Researcher: The target is odorant-binding protein 18a from the ananassae subgroup: MAVPRHSLVCLSFLLSFTICFAAEDCLKVYNLTSKKVESVPPSTPVSEVPHNIKCYSRCIIDEYFGDDDKIDLKRLENRARDDEKVILADCKQKYDDDSSDRCDYAYKIIQCLYLGRVN

The starting nanobody, numbered sequentially, is: QVQLQESGGGLVQAGGSLRLSCAASGTTFSTNAMGWYRQAPGKEREFVATISFLGNTIYADSVKGRFTISRDNAKNTVYLQMNSLKPEDTAVYYCAVSRIGRDGPYYWGQGTQVTVSS

Co-folded model of the target and the binder:
């Protein structure tokens, strides 16, 4: 079943396609509000993003992570358009070996997806 | 603004081949997935193939094994090699740009006609 792609909470960081459901719980876990999350410009260098906001990002996409603690593209295949899947694959290819911190990794993936940039 | 220019369409007999090209200008090519879509008369536009900047590809089931998408980042050009063409491949073929979080691809080209005669 498709999820709404246009929730205001979903648009601040997230892919249009399925990630909204965990936002409220994850906000509580990391002592954040939607306003604080939305205050971070999308192109902000990852090293400048508050760590709890990066961990919030990991929390909201948790269901898409595999046993290796990396994005598992198979878990997204029923939710993304075919043209979105190739962008997901690029972002994963770029960042799977880029970071030792799980929160940084998640934020880099989400930022890559949001901006459509790999370079 | 982003400009996409398709070329290479034409009339071909069934079993034949064509190669479509899509030349892009502007900043879109360096950061975005590019794709081919087609629209036959009286039908909705449908997905054909897509390629990411890093070269990851996905094909519609109806064209797998017959069509190959590729890109030349130095020339800002995406190609669609169409082999073993069938009459049902007859359509206007469009090049387009994709991003996450949109309702679909955008920055469409003008299209190029492919007609496959039996």
């Amino acid at each position: 079943m498709a999820v709404p792609r246009h929730s205001l909470v979903c648009l601040s960081f997230l892919l249009s396609f399925t990630i909204c459901f965990a936002a409220e719980d994850c906000l509580k876990v990391y002592n954040l509000t939607s306003k604080k999350v939305e205050s971070v410009p999308p192109s902000t260098p990852v090293s400048e993003v508050p760590h709890n906001i990066k961990c919030y990002s990991r929390c909201i996409i948790d269901e898409y992570f595999g046993d290796d603690d990396k994005i598992d593209l198979k878990r997204l295949e029923n939710r993304a358009r075919d043209d979105e899947k190739v962008i997901l694959a690029d972002c994963k290819q770029k960042y799977d070996d880029d970071s030792s911190d799980r929160c940084d990794y998640a934020y880099k993936i989400i930022q890559c997806l949001y901006l459509g940039r790999v370079n | 603004q982003v400009q996409l220019q398709e070329s290479g369409g034409g009339l071909v007999q069934a079993g034949g081949s064509l190669r479509l090209s899509c030349a892009a200008s502007g900043t879109t090519f360096s950061t975005n997935a590019m794709g081919w879509y087609r629209q036959a008369p009286g039908k909705e536009r449908e997905f054909v193939a897509t390629i990411s900047f890093l070269g990851n590809t996905i094909y519609a089931d109806s064209v797998k094994g017959r069509f190959t998408i590729s890109r030349d980042n130095a020339k800002n050009t995406v190609y669609l090699q169409m082999n073993s063409l069938k009459p049902e491949d007859t359509a206007v073929y469009y090049c387009a740009v994709s991003r996450i979080g949109r309702d679909g691809p955008y920055y469409w080209g003008q299209g190029t006609q492919v007609t496959v005669s039996s």

Modeller: Every structure here, and every verdict on whether binding rises, falls or holds, is computed rather than measured.

Researcher: The first trial edits the binder with N56D and R102I. N56 hydrogen-bonds to target D90 and Q93, while R102 grazes target S16 and R81. Would these edits hurt binding?

Modeller: Yes, they're predicted to hurt badly, leaving no reliable pose. Aspartate may repel target D90, though either edit could be responsible.

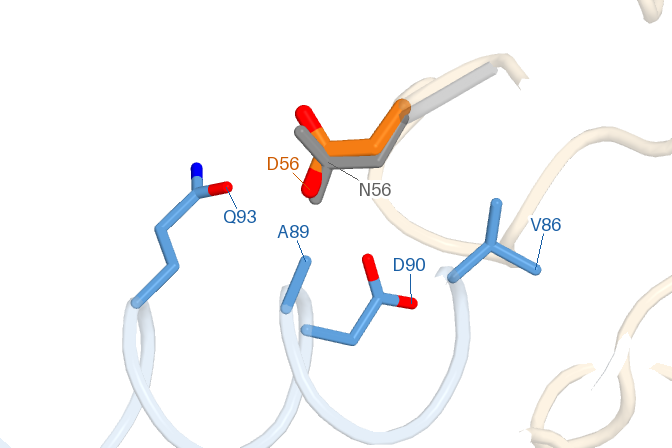
N56D overlaid near target D90 and Q93, with the old side chain gray, the new orange and target residues blue. In every panel, a dashed line is a polar contact in that particular model; the text counts only contacts that most of the models share.

Researcher: In CDR3, G101's backbone hydrogen-bonds to target E84. With G101L, would binding suffer?

Modeller: Yes, predicted binding suffers greatly, and the binder's placement becomes uncertain. The loop may need glycine's small size or flexibility.

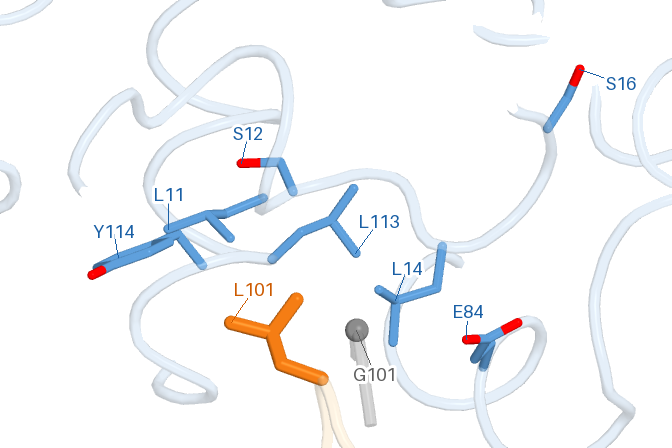
G101L with target L14, E84 and L113.

Researcher: G104 and P105 both brush target R81, and P105 also target D83. Should I worry about G104N with P105W?

Modeller: Yes, binding is predicted to worsen sharply, with no convincing complex. Glycine and proline often shape turns, so replacing both might distort CDR3.

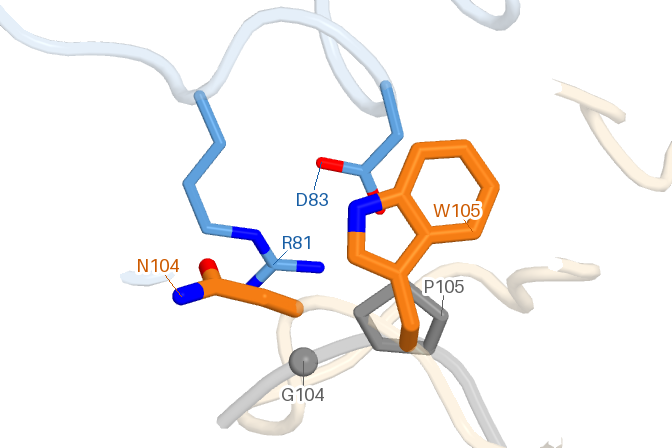
G104N and P105W with target R81 and D83.

Researcher: F53's backbone hydrogen-bonds to target D90, S98 bonds to target D83, and D103 skims target R81. Could F53V, S98R and D103R cost some grip?

Modeller: Yes, the modelled grip loosens drastically, and no clear pose emerges. Arginine may crowd serine's spot, but this trial can't separate the edits.

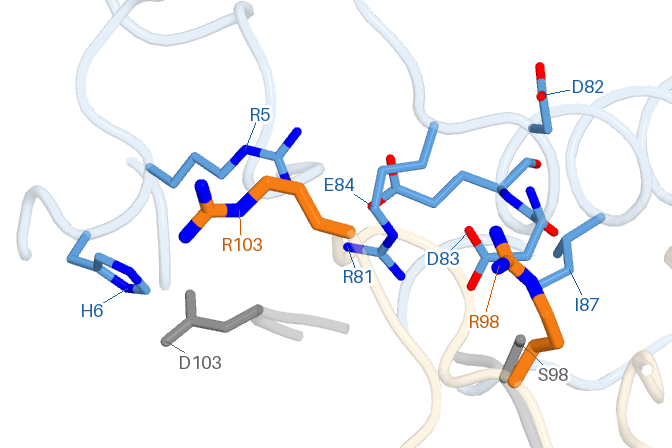
S98R and D103R overlaid near target R81 and D83.

Researcher: T31 lightly touches target G116 and R117, and G101 bonds to target E84. Would T31S with G101L hurt?

Modeller: Yes, it's predicted to hurt severely, without a dependable pose. G101L does that alone, so we learn little about T31S.

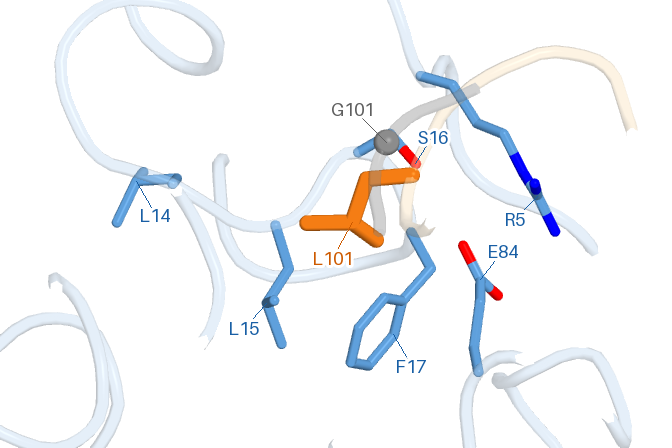
G101L overlaid near target L14, L15 and E84.

Researcher: In CDR2, S52 rests against target V86 and hydrogen-bonds to target D90, which G55 grazes. With S52F and G55Y, would binding suffer?

Modeller: Yes, predicted binding falls steeply, with no settled pose. Two aromatic rings may not fit so near the target's helix. The starting design remains our best, the reference.

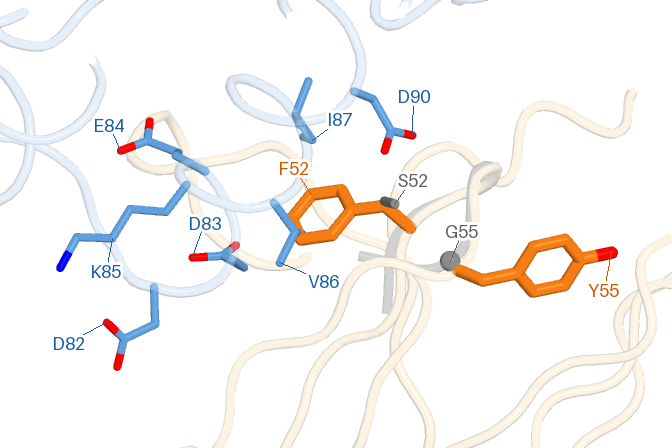
S52F and G55Y overlaid near target V86 and D90.

Researcher: S52 and F53's backbone both bond to target D90. Should I worry about S52G with F53A?

Modeller: No, they're expected to enhance binding, and both enter the reference. G52 loses its hydrogen bond, A53 keeps the backbone one, and T31 gains contact with target N119. Shedding bulk may help the loop settle, though neither edit is isolated.

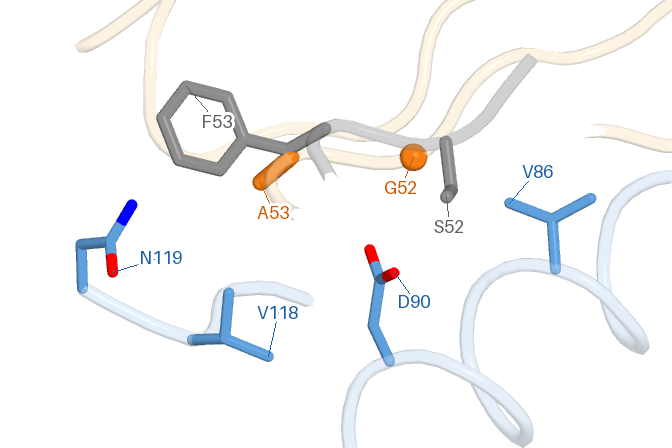
S52G and F53A with target V86, D90 and N119.

Researcher: L54 lies against target D90, Q93 and V118, its backbone bonding to that aspartate. Could L54M cost some grip?

Modeller: No, the predicted grip stays about the same. Methionine, similarly hydrophobic, makes the same contacts. The reference keeps leucine.

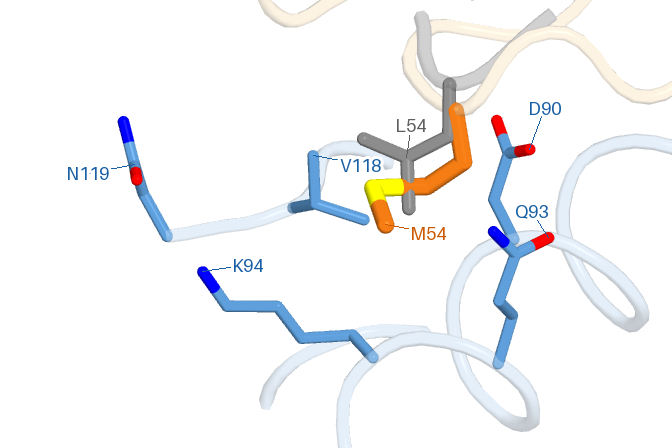
L54M with target D90, Q93 and V118.

Researcher: A53 and L54 both hold target D90 through their backbones. Would A53F with L54R hurt?

Modeller: Yes, it's predicted to hurt, although both bonds survive. F53 meets target D90 and V118, while R54 trades target Q93 and V118 for K94. The restored ring or the neighbouring positive charges could be the cost.

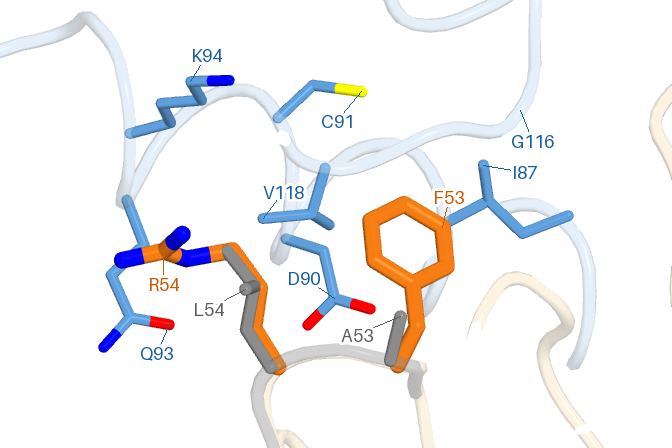
A53F and L54R with target D90, K94 and V118.

Researcher: Y106, in CDR3, has no lasting target contact. With Y106D, would binding suffer?

Modeller: No, predicted binding actually improves, so D106 joins the reference. Elsewhere, I58 gains target D82, R102 replaces R99 in a backbone bond to target R81, and T31 loses target R117 and N119. D106 itself makes no steady contact, so the effect is presumably indirect.

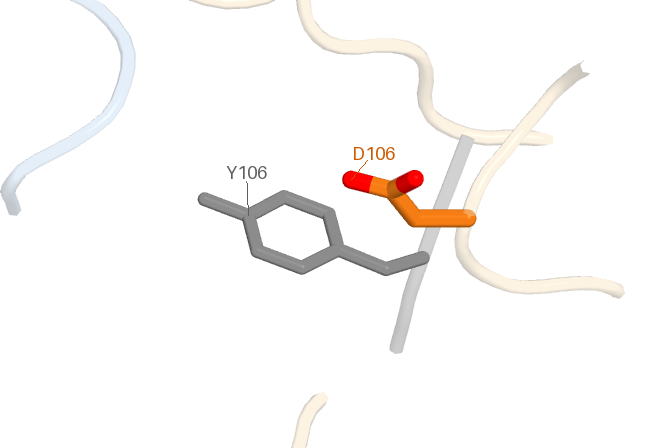
Y106D, with no target residue close enough to draw.

Researcher: L54 now leans on target D90 and Q93. Should I worry about L54Y?

Modeller: No, it seems to leave predicted binding alone. Tyrosine keeps those contacts and the backbone bond, and adds target K94, suggesting extra surface here buys little. The reference is unchanged.

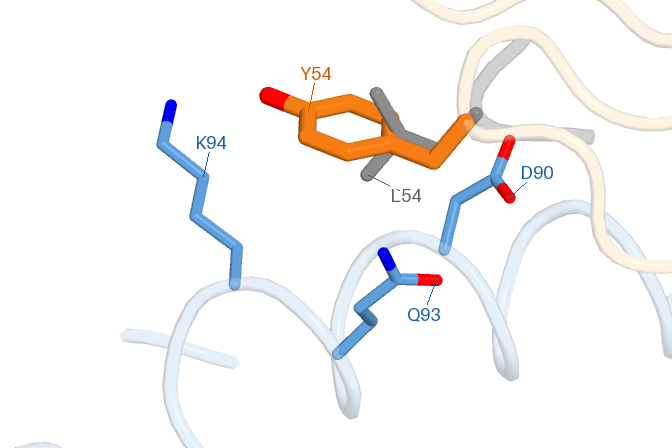
L54Y with target D90, Q93 and K94.

Researcher: T31 hydrogen-bonds to target G116's backbone, A33 sits against target D83 and I87, and G104 grazes target R81. Could T31K, A33F and G104F cost some grip?

Modeller: Yes, the modelled grip loosens greatly, with no trustworthy pose. All three add bulk, so crowding is plausible, perhaps at the closely seated A33.

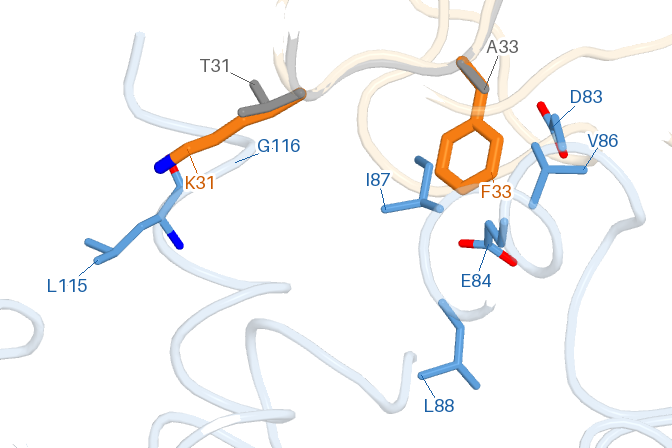
A33F and T31K overlaid near target D83, I87 and G116.

Researcher: I51, G52 and T57 only brush target V86, and G52 also target D90. Would I51V, G52S and T57Y hurt?

Modeller: No, they're predicted to help, and all three join the reference. S52 again presses on target V86 and bonds to target D90, while L54 gains target K94. V51 and Y57 remain peripheral. The restored bond may contribute, but its share is unknown.

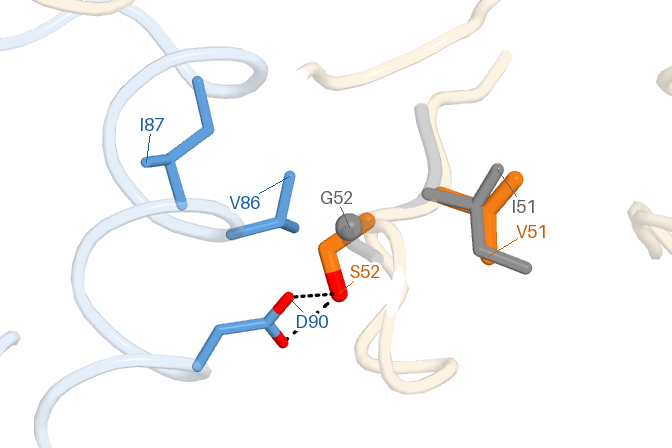
G52S and I51V with target V86, I87 and D90.

Researcher: T31 contacts target G116, and S98 hydrogen-bonds to target D83. With T31M and S98K, would binding suffer?

Modeller: Yes, predicted binding suffers heavily. M31 keeps its contact, but K98 loses the hydrogen bond and brings positive charge near target R81. G101's bond to target E84 also goes. Lysine seems the likelier cause.

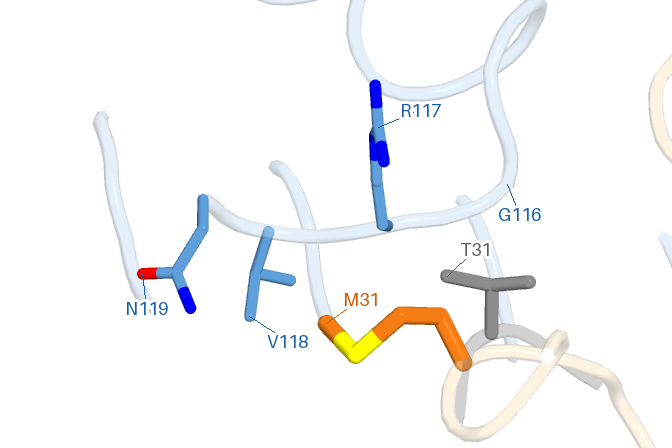
T31M with target G116 and R117.

Researcher: In the reference, G101 still bonds to target E84. Should I worry about G101V?

Modeller: Yes, binding is predicted to worsen sharply. V101 loses that bond and merely grazes target L11, while binder Y37 and T50 lose their hold on target D83. As with leucine, a side chain here may displace the loop.

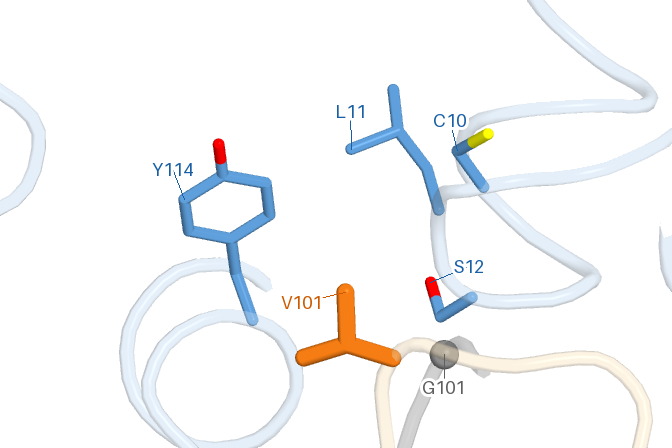
G101V near target L11 and Y114, with the old binder overlaid on the new pose.

Researcher: Beside G101's bond to target E84, R102 makes hydrogen bonds with target R81 and R117, despite the latter's nearby like charge. Could G101W with R102W cost some grip?

Modeller: Yes, much of the predicted grip goes, and the pose is unresolved. That fits a need for glycine at binder position 101, though losing R102's bonds may matter too.

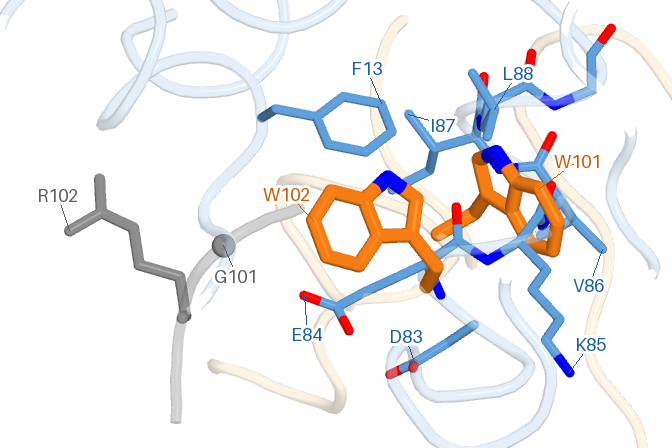
G101W and R102W overlaid near target D83, E84 and K85.

Researcher: S98 nestles against target D83 and bonds to it. Would S98R alone hurt?

Modeller: Yes, it's predicted to hurt badly, leaving no credible pose. Arginine might seem a natural partner for aspartate, but like lysine it is probably too long here, and target R81 may repel it.

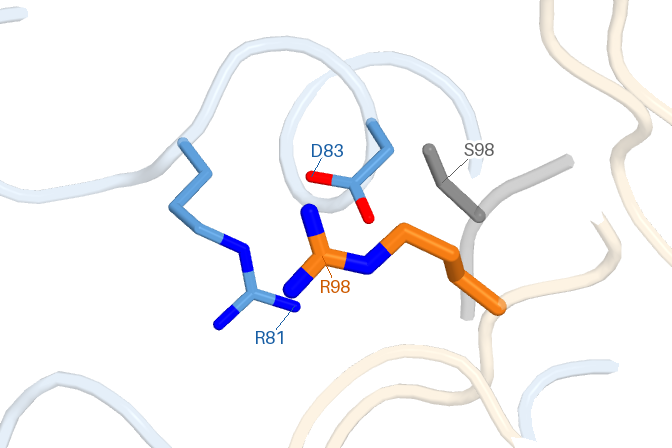
S98R with target R81 and D83.

Researcher: A53's backbone bonds to target D90, while R99 skims target R81, I87, G116, R117 and N119. With A53E and R99P, would binding suffer?

Modeller: Yes, predicted binding drops steeply. E53 keeps the bond, P99 only grazes target R81, and binder Y37 and T50 lose their contacts with target D83. Proline may bend CDR3, or glutamate may repel target D90.

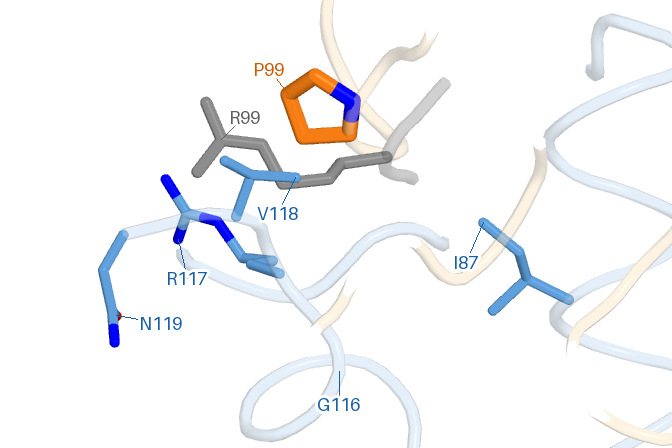
R99P with target I87, G116 and R117.

Researcher: L54 touches target D90, Q93 and K94, G55 brushes target D90, and I58 covers target D82, K85 and V86. Should I worry about L54W, G55D and I58Q?

Modeller: Yes, binding is predicted to be far worse, with no reliable placement. Added negative charge near target D90, tryptophan's bulk or the loss of isoleucine's hydrophobic contact could each contribute.

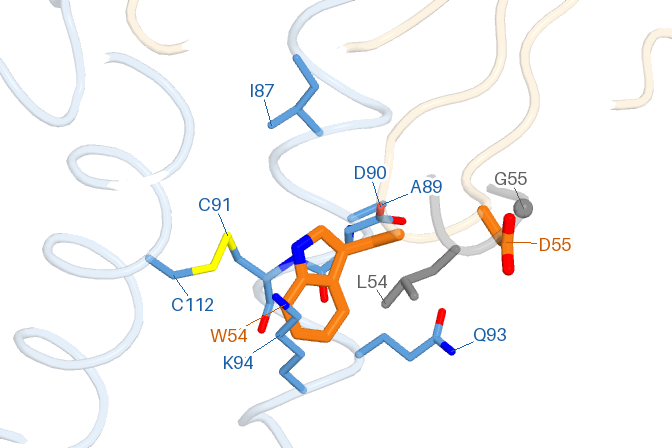
L54W and G55D overlaid near target D90, Q93 and K94.

Researcher: Which design is best overall?

Modeller: The one carrying I51V, F53A, T57Y and Y106D, with S52 restored. It has a confidently modelled interface and is predicted to bind far better than the start: QVQLQESGGGLVQAGGSLRLSCAASGTTFSTNAMGWYRQAPGKEREFVATVSALGNYIYADSVKGRFTISRDNAKNTVYLQMNSLKPEDTAVYYCAVSRIGRDGPDYWGQGTQVTVSS

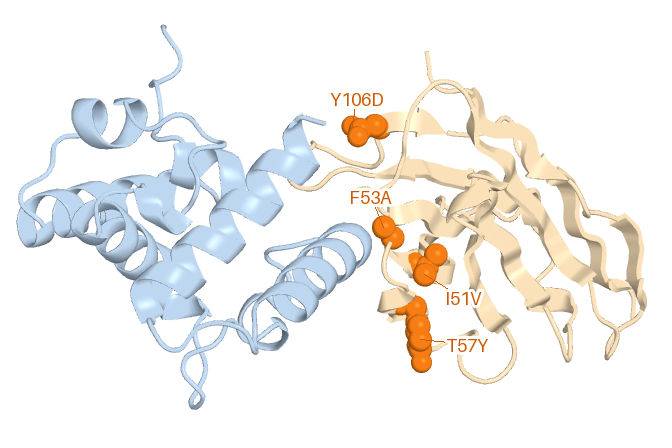
The final complex, with the target pale blue, the binder pale orange and side chains that differ from the start as orange spheres.

Researcher: What does this target want from a binder?

Modeller: The predictions favor a close fit along the target's acidic helix, from D82 to K94. In CDR2, small polar S52 and N56 hydrogen-bond to target D90, as do the backbones of A53 and L54. Binder position 54 accepts leucine, methionine or tyrosine. Binder Y37 and the compact S98 bond to target D83, and G101 offers its backbone to target E84.

Around those bonds, binder A33, F47, T50, I58 and I100 supply mostly hydrophobic packing against a surface that includes target D82, V86 and I87. Away from the contacts, aspartate is favored over tyrosine at binder position 106.

The predictions argue most clearly against bulkier residues in place of G101 and long positive side chains in place of S98. Less certainly, since those edits come in combinations, they disfavor large rings at binder positions 33 and 52, acidic residues near target D90, and remodelling the binder's G104 and P105.